# Reading a Nanobody Interface: Which Edits Help Against a 2Fe-2S Ferredoxin?

The target is a 2Fe-2S ferredoxin from Gammaproteobacteria, a member of a family of small electron-carrying proteins. The binder is a nanobody, a single antibody domain that grips mainly through three loops, CDR1 to CDR3. Every structure and outcome below is a model's prediction, not a laboratory result, and whether any of these designs really binds is unknown.

Target sequence: MAKIIFKRGDETFDINMPEGARVVHAAHKLKLPEIPADCRGQCQCGTCHVHVDPSWLDKINPMDLDSMELFLLERSKNYDEKYSRLSCEIYITEKLDGLTLNLVDDNIKK

Starting nanobody sequence: QVQLVESGGGLVQAEGSLRLSCLVSGDDFSENDLGWYRQAPGKQREFVARISFLGRTYYADSVRGRFTISKDNSKKTLYLQMGSLQPEDTAVYYCRLRSFRLYWGQGTQVTVSS

The predicted pose of the binder on its target:
């Protein structure tokens, strides 16, 4: 089990997730509007964009630079080359207990 | 229909230079990501370089500092400037367009003699 923490400004949302789950599944269980369940965690829709907290960047699995993830991220409203990941590509391990993600408003209708 | 046509391959001496071109038709060239891949005899196809729609470039470690990827949106052409070529760079070079699907060229042979 690992606690996954999402932040929206000063608001914090957390959930305990089993090892082998993906971060996007935590967001869906919390029903976060920033991360809708359109593609069920498949890396084709780009809706699961998060910014990884800087203290966690070197602890998560690295992004493949020859990937659909990078293609989708670079086209997102809030892309940040340091912090952006698709939460469907981040795999939960016991080492990630306390993993902190910042929510972005890419999918929030105005 | 997306089509990719490579040109500029050939025989070159070690330490030489070569420029590959890839003409892309049938899609919005400027909106997609483009890359170069190569396959040496008896080996798997490997990544060489990628240029994103925003112009960000990415290189395999084996070619960093020797190869330069670039593009010309007005000519719908992707380039690979290859410098300091070595015999181990001998391969068929393929251009690739990434949209939500992958599109490949037919390949162009580069042979580096010792």

Residues are numbered sequentially along each chain, not by an antibody scheme.

In the starting model, the nanobody sits on a target surface that mixes acidic residues (D66, E74, E81) with greasy ones (L65, L70, F71) and one basic residue, R75. From CDR1, E31 uses its backbone to hydrogen-bond R75, while D33 pairs with R75 but also lies near the like-charged E74. From CDR2, R50 reaches the backbone of L65 and S67, S52 hydrogen-bonds E74, F53 covers E74 and R75, R56 pairs with E74 and E81, and Y58 touches L65, L70 and E74. From CDR3, R96 pairs with D66, while R98 and F100 rest against F71. The framework residue Y37 also contacts D66.

Each design below changes two binder residues of the current lead, which at first is the starting design.

## Design 1: S52N and R96W

S52, in CDR2, hydrogen-bonds target E74. R96, in CDR3, forms a salt bridge with target D66. Could you estimate whether S52N with R96W strengthens, weakens or preserves binding to the target?

Result: Strengthens, by this estimate. The pair becomes the current lead. N52 keeps the hydrogen bond to E74 and also packs against it, while W96 swaps the salt bridge for packing on D66. R56 loses its contact with Y79. One plausible reason is size, since both new side chains offer more surface.

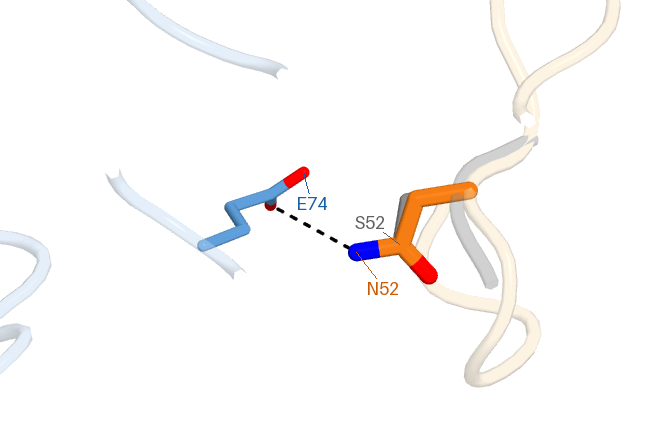
Close-up of S52N beside target E74, with the old side chain in gray, the new one in orange and the target residue in blue. Only one of the repeated predictions is pictured each time, with dashes for its possible hydrogen bonds; the description keeps to bonds found in a majority of the models.

## Design 2: D33A and F100Y

D33, in CDR1, pairs with target R75 but sits close to the like-charged E74. F100, in CDR3, packs on target M68 and F71. Does D33A with F100Y leave the target bound more firmly than the current lead does?

Result: No, just as firmly, according to the prediction, so the lead stands. A33 makes no steady contact, while Y100 still packs on M68 and F71. R50 gains a salt bridge with E74, R98 and L102 now touch D66, and Y58 gives up its packing on L70 and E74. Losing D33 removes both an attraction and a repulsion, which may roughly cancel.

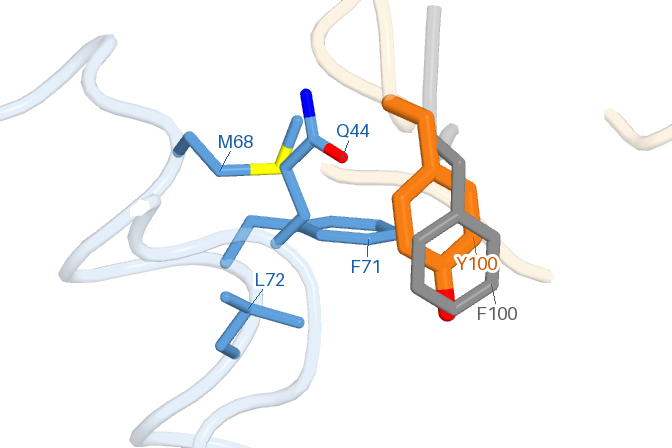
Close-up of F100Y with target residues Q44, M68, F71 and L72.

## Design 3: R50F and R56H

Both residues belong to CDR2. R50 hydrogen-bonds the backbone of target L65 and S67 and packs on L65 and L70; R56 forms a salt bridge with E81. Is the R50F and R56H variant a stronger or weaker binder than the current lead?

Result: Weaker, and by a wide margin, in the model's view. The lead is unchanged. The variant's placement is too uncertain for new contacts to be read. Phenylalanine cannot replace arginine's hydrogen bonds, and histidine is mostly uncharged near neutral pH, so lost polar and charged contacts are a likely cause. The two edits cannot be separated.

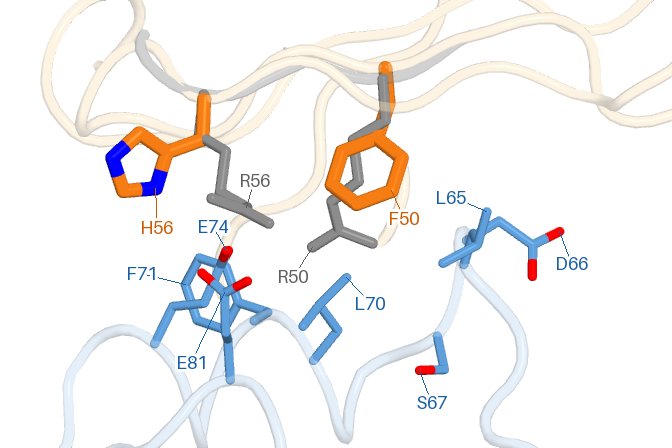
Close-up of R50F and R56H, laid onto the earlier design's pose, with target residues L65, D66, S67, L70, F71, E74 and E81.

## Design 4: D33T and F53M

D33 again has R75 as a partner and E74 as an unfavorable neighbor. F53, in CDR2, packs on both of those target residues. What is the best estimate: does D33T with F53M strengthen, weaken or preserve binding?

Result: Preserves it, by this estimate, and the lead does not change. M53 still packs on E74 and R75, while T33 only grazes F71 and E74. R50 gains a salt bridge with E74 and L102 reaches D66, but Y58 loses packing on L70 and E74, and F100 loses F71. Methionine is also large and nonpolar, which may be why it can stand in for phenylalanine.

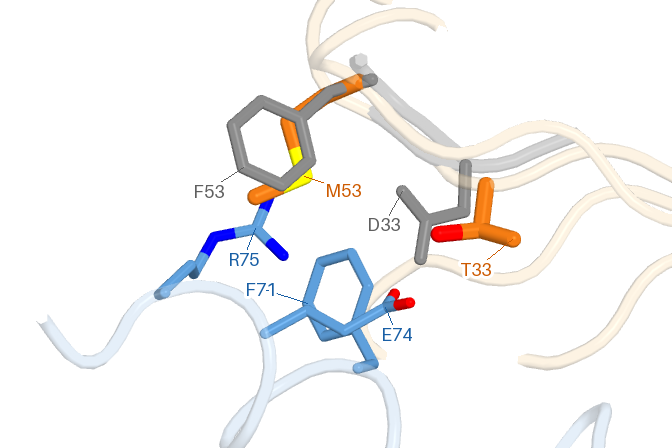
Close-up of F53M and D33T with target residues F71, E74 and R75.

## Design 5: F53L and Y58L

F53 packs on target E74 and R75. Y58, also in CDR2, packs on L65, L70 and E74 and hydrogen-bonds E74. Would this double change to leucine hold the target more firmly than the current lead?

Result: No, far less firmly, the prediction says. The lead is kept. No trustworthy position emerges for either leucine, so the contacts do not explain the drop. Leucine is smaller than either aromatic residue, and lost coverage may contribute, but the pair does not show which position matters more.

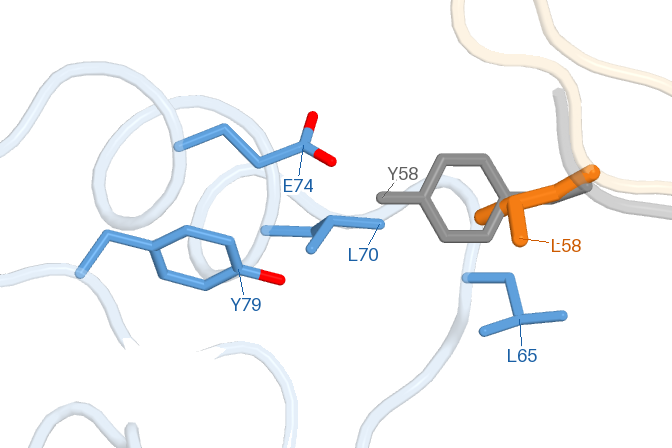
Close-up of Y58L with target residues L65, L70, E74 and Y79.

## Design 6: E31W and Y58N

E31, in CDR1, hydrogen-bonds target R75 through its backbone. Y58 has the same contacts with L65, L70 and E74 as before. Is the E31W and Y58N variant a stronger or weaker binder than the current lead?

Result: Neither; it is predicted to be about on par, so the lead remains. W31 keeps the backbone hydrogen bond to R75. N58 touches only L65, while R50 gains a salt bridge with E74. A backbone contact does not depend directly on the side chain, which may explain why position 31 accepts so large a change here.

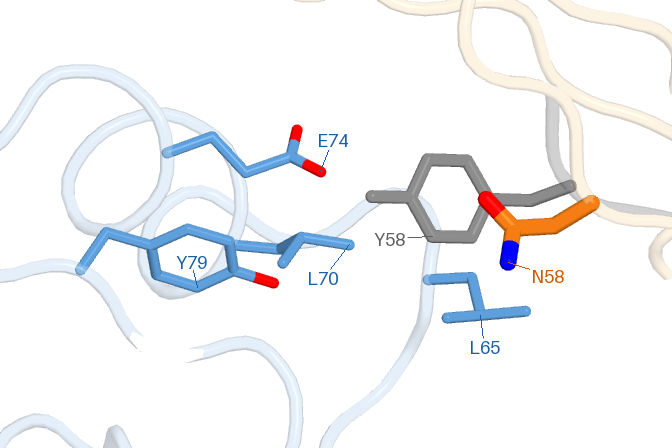
Close-up of Y58N with target residues L65, L70, E74 and Y79.

## Design 7: F53L and Y58K

F53 covers target E74 and R75, and Y58 contacts L65, L70 and E74. The lysine would bring a positive charge near acidic E74. Does F53L with Y58K strengthen, weaken or preserve binding?

Result: Weakens it greatly, by this estimate. Neither edit is carried forward. The predicted arrangement is not reliable enough to show what L53 or K58 touches. F53L also appeared in the sharply weaker Design 5, so the loss of bulk at 53 is a reasonable suspect. It is not proven, because position 58 changed both times.

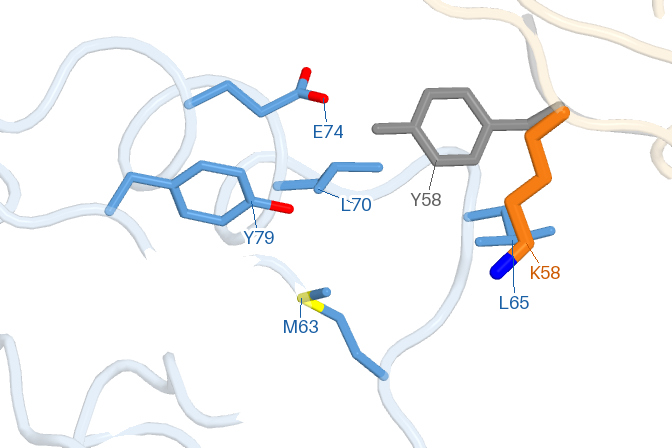
Close-up of Y58K, laid onto the earlier design's pose, with target residues M63, L65, L70, E74 and Y79.

## Design 8: R56H and R98I

R56 forms a salt bridge with target E81. R98, in CDR3, packs on M68 and F71. With R56H and R98I in place, is the target held more firmly than by the current lead?

Result: No, less firmly, as modelled. The lead stays as it was. Neither new side chain can be placed with confidence. Both edits reduce positive charge on a binder that faces several acidic residues, a likely handicap, though the share due to each is unknown.

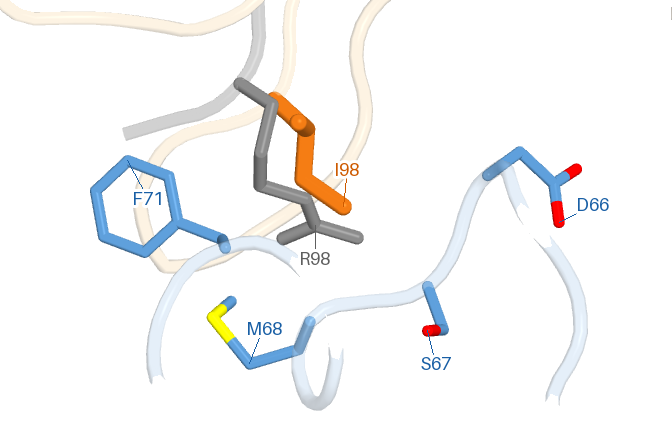
Close-up of R98I with target residues D66, S67, M68 and F71.

## Design 9: N32Q and S99Y

These residues sit at the margins of the contact. N32, in CDR1, lightly touches target F71 and R75; S99, in CDR3, lightly touches M68 and F71. Is the N32Q and S99Y variant a stronger or weaker binder than the current lead?

Result: Weaker, by prediction, and the lead is retained. The model does not settle on a dependable pose, so the contacts offer no direct explanation. Both replacements are larger, and extra bulk may be hard to accommodate here.

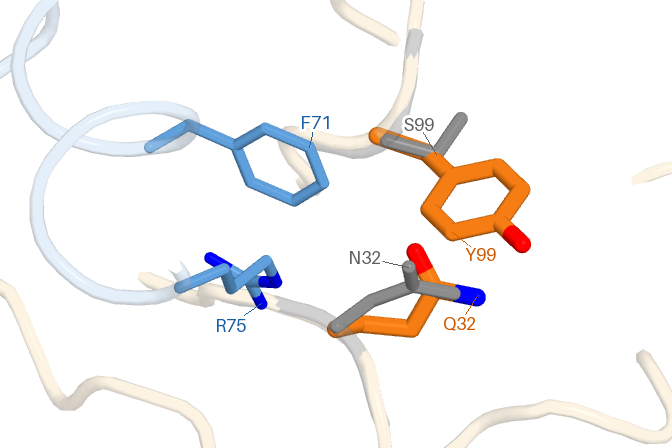
Close-up of S99Y and N32Q with target residues F71 and R75.

## Design 10: Y58M and S99W

Y58 packs on target L65, L70 and E74 and hydrogen-bonds E74, while S99 has only its light touch on M68 and F71. How would you expect Y58M with S99W to affect binding: strengthen, weaken or preserve it?

Result: Weakens it, by this estimate, and the drop is large. The lead survives intact. The new contacts cannot be read with any certainty. Tryptophan is far bulkier than serine, so crowding at 99 is again possible, but Y58M may share the blame.

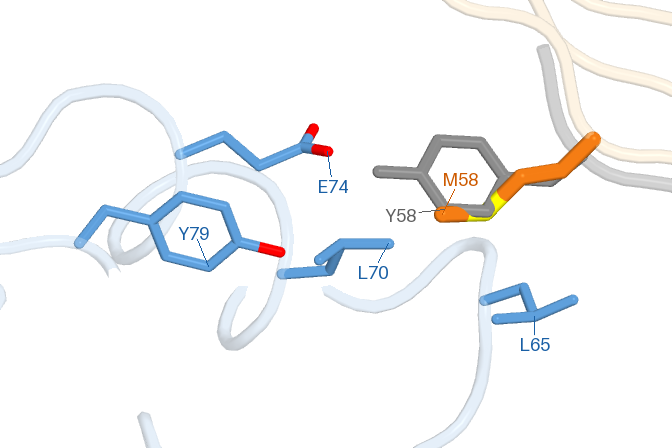
Close-up of Y58M with target residues L65, L70, E74 and Y79.

## Design 11: D33A and Y58I

D33 pairs with target R75 beside the like-charged E74. Y58 packs on L65, L70 and E74 and hydrogen-bonds E74. Does D33A with Y58I leave the target bound more firmly than the current lead does?

Result: Yes, more firmly, according to the prediction. Both edits join S52N and R96W in the current lead. I58 packs on L65 alone, and A33 only brushes F71. Meanwhile R50 gains a salt bridge with E74, and R98 and L102 pack on D66. Nonpolar isoleucine suits nonpolar L65, which may help, but neither edit can claim the gain alone.

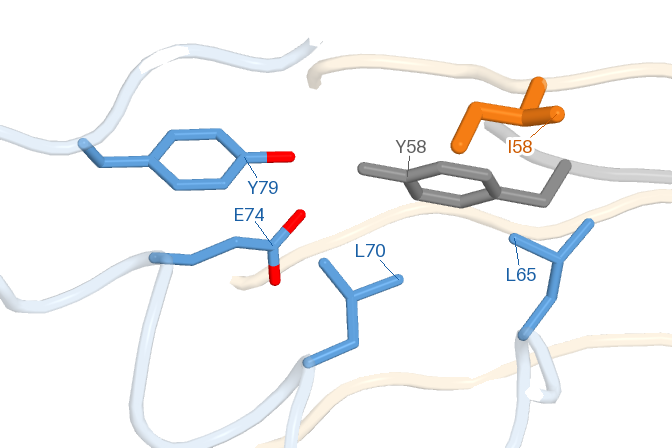
Close-up of Y58I with target residues L65, L70, E74 and Y79.

## Design 12: R50H and F100A

In the new lead, R50 hydrogen-bonds the backbone of target L65, packs on L65 and L70, and pairs with E74. F100 packs on M68 and F71. Is the R50H and F100A variant a stronger or weaker binder than the current lead?

Result: Much weaker, in the model's estimate. The lead holds. The variant has no dependable pose. Histidine is shorter than arginine and mostly uncharged, and alanine lacks phenylalanine's ring, so either edit could remove useful contact.

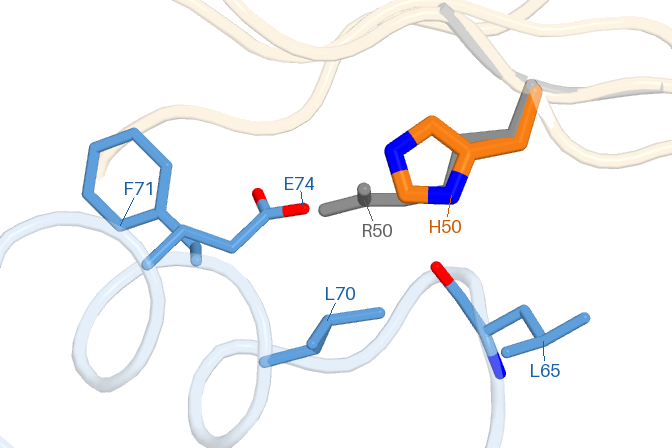
Close-up of R50H, laid onto the earlier design's pose, with target residues L65, L70, F71 and E74.

## Design 13: A33T and F53S

A33 barely meets target F71, while F53 packs on E74 and R75. Does A33T with F53S strengthen, weaken or preserve binding?

Result: Weakens it, by this estimate, so A33 and F53 stay. T33 lightly touches F71 and E74, but S53 makes no steady contact. Serine is small and polar, and the lost packing at 53 probably matters. Threonine at 33 was part of a level result in Design 4, which makes it the less likely culprit.

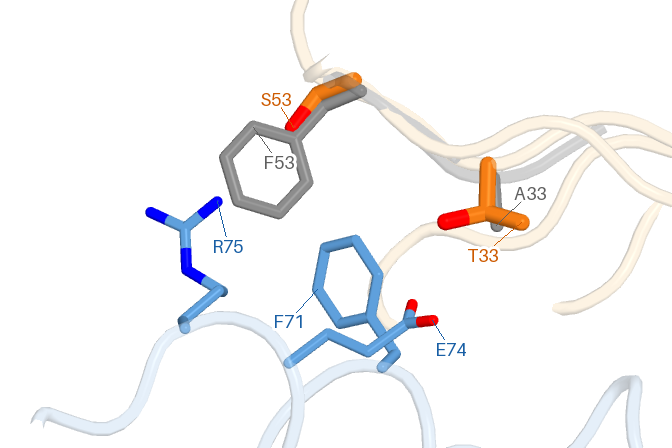
Close-up of F53S and A33T with target residues F71, E74 and R75.

## Design 14: N52S and W96R

This design restores the starting residues at two positions. N52 hydrogen-bonds and packs on target E74; W96 packs on D66. Would the restored pair grip the target more firmly than the current lead?

Result: No, far less firmly, the model predicts, so N52 and W96 remain. S52 now barely reaches E74. R96 regains its salt bridge with D66, and F47 and R50 also turn to D66. In exchange, R50 loses its hydrogen bond and packing at L65, and R98 loses its hydrogen bond to the D66 backbone. Added charge pairing at D66 apparently does not repay those losses.

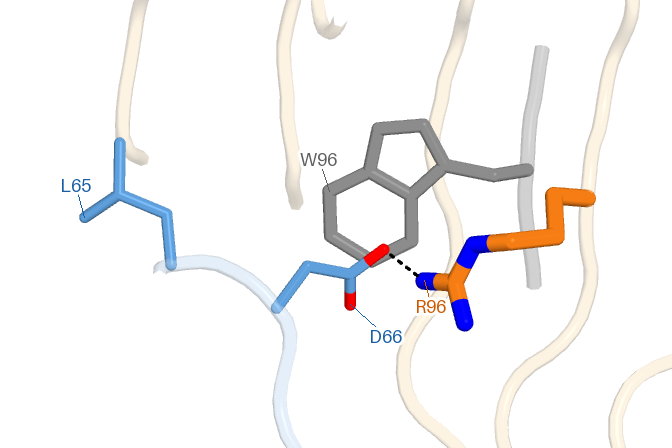
Close-up of W96R with target residues L65 and D66.

## Design 15: E31Y and R98Y

E31 holds target R75 through its backbone. R98 now hydrogen-bonds the backbone of D66 and packs on D66, S67, M68 and F71. Is the E31Y and R98Y variant a stronger or weaker binder than the current lead?

Result: Weaker by a large margin, as computed, and the lead is untouched. Its contacts cannot be assigned reliably. Tyrosine lacks arginine's positive charge, a plausible drawback beside acidic D66, though E31Y cannot be cleared.

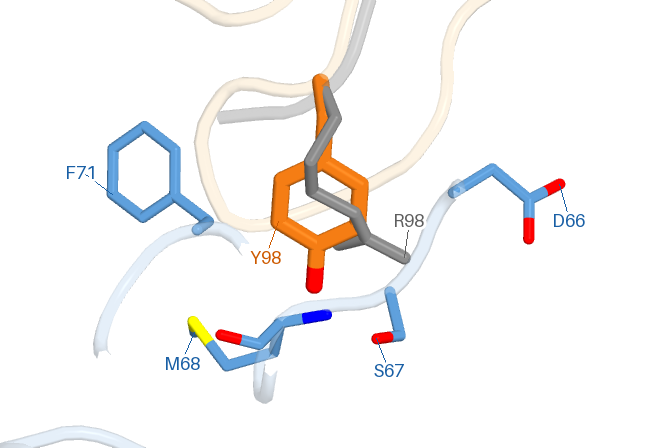
Close-up of R98Y with target residues D66, S67, M68 and F71.

## Design 16: E31D and R50P

E31 contacts target R75 by its backbone, and R50 links to L65, L70 and E74. What is your estimate for E31D with R50P: stronger, weaker or preserved binding?

Result: Weaker, by this estimate, and severely so. Neither edit is adopted. No firm pose is available for comparison. Proline has neither the charge nor the hydrogen-bonding side chain of arginine, so R50P is a likely contributor.

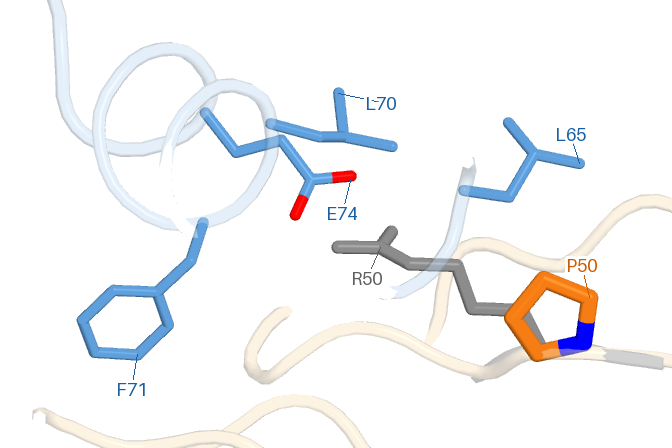
Close-up of R50P, laid onto the earlier design's pose, with target residues L65, L70, F71 and E74.

## Design 17: R98K and F100H

R98 spans target D66, S67, M68 and F71, and F100 packs on M68 and F71. Lysine keeps the positive charge at 98. Does R98K with F100H bind more firmly than the current lead?

Result: No, much less firmly, by prediction. R98 and F100 are kept. The model gives no clear placement for the new side chains. Histidine is more polar than phenylalanine and may suit greasy M68 and F71 less well. Whether lysine also falls short cannot be separated out.

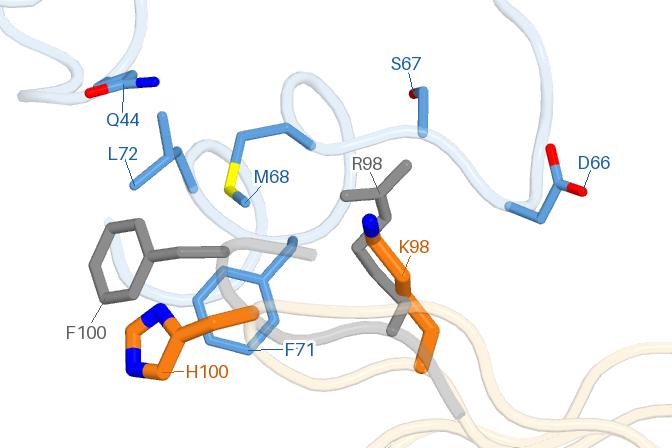
Close-up of R98K and F100H with target residues Q44, D66, S67, M68, F71 and L72.

## Design 18: N32A and R101S

N32 lightly touches target F71 and R75. R101, in CDR3, has no steady target contact. Is the N32A and R101S variant a stronger or weaker binder than the current lead?

Result: Stronger, the model predicts, and both edits are carried forward. A32 still brushes F71, and S101 touches nothing steadily. E31 adds a salt bridge with R75, a natural match of opposite charges. That may help, but the contacts do not show which edit is responsible.

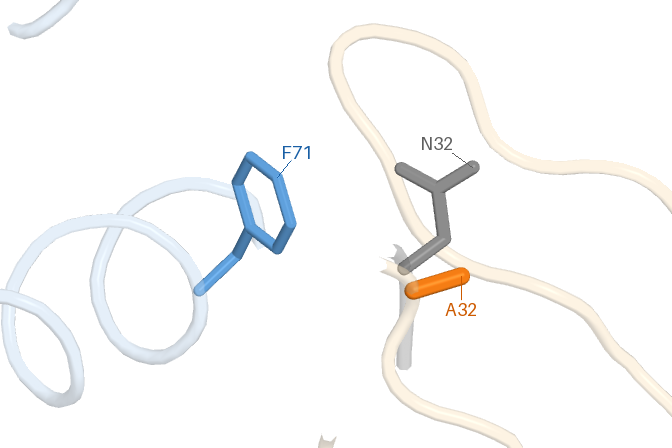
Close-up of N32A with target residue F71.

## The overall best

Design 18 is the overall best. It carries N32A, D33A, S52N, Y58I, R96W and R101S, and is predicted to bind far better than the starting design. Confidence in its modelled interface is moderate.

Final nanobody sequence: QVQLVESGGGLVQAEGSLRLSCLVSGDDFSEAALGWYRQAPGKQREFVARINFLGRTIYADSVRGRFTISKDNSKKTLYLQMGSLQPEDTAVYYCWLRSFSLYWGQGTQVTVSS

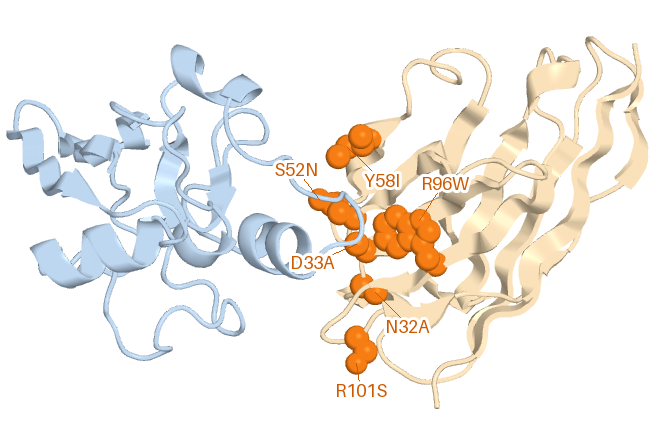
The whole final complex, with the target in pale blue, the binder in pale orange and the side chains that differ from the start shown as orange spheres.

## What this target wants from a binder

The predictions favor a binder that combines positive charge with greasy surface. Arginine at 50 serves L65, L70 and E74, and arginine at 98 serves D66, S67, M68 and F71. Every replacement tried at either position came with a weaker prediction, though always alongside another edit. R56 pairs with E81, and histidine there appeared only in weaker pairs.

Position 53 favors a large nonpolar side chain over E74 and R75: phenylalanine is kept, methionine was tolerated, and leucine and serine came with losses. Position 100 favors an aromatic, nonpolar face toward M68 and F71; tyrosine was tolerated, while alanine and histidine appeared in much weaker pairs.

Asparagine at 52 and tryptophan at 96 are supported as a pair, since adding them helped and reversing them hurt. At 58, isoleucine against L65 belongs to the best design, but leucine and methionine sat in much weaker pairs, so greasiness alone is no guarantee. Position 33 does not need its negative charge near E74. Position 31 works partly through its backbone, and glutamate there can also pair with R75.

The predictions advise against giving up the arginines at 50 and 98, shrinking position 53, or adding bulk at 32 and 99. Because edits always came in pairs, these are leads for single-edit tests, not settled rules.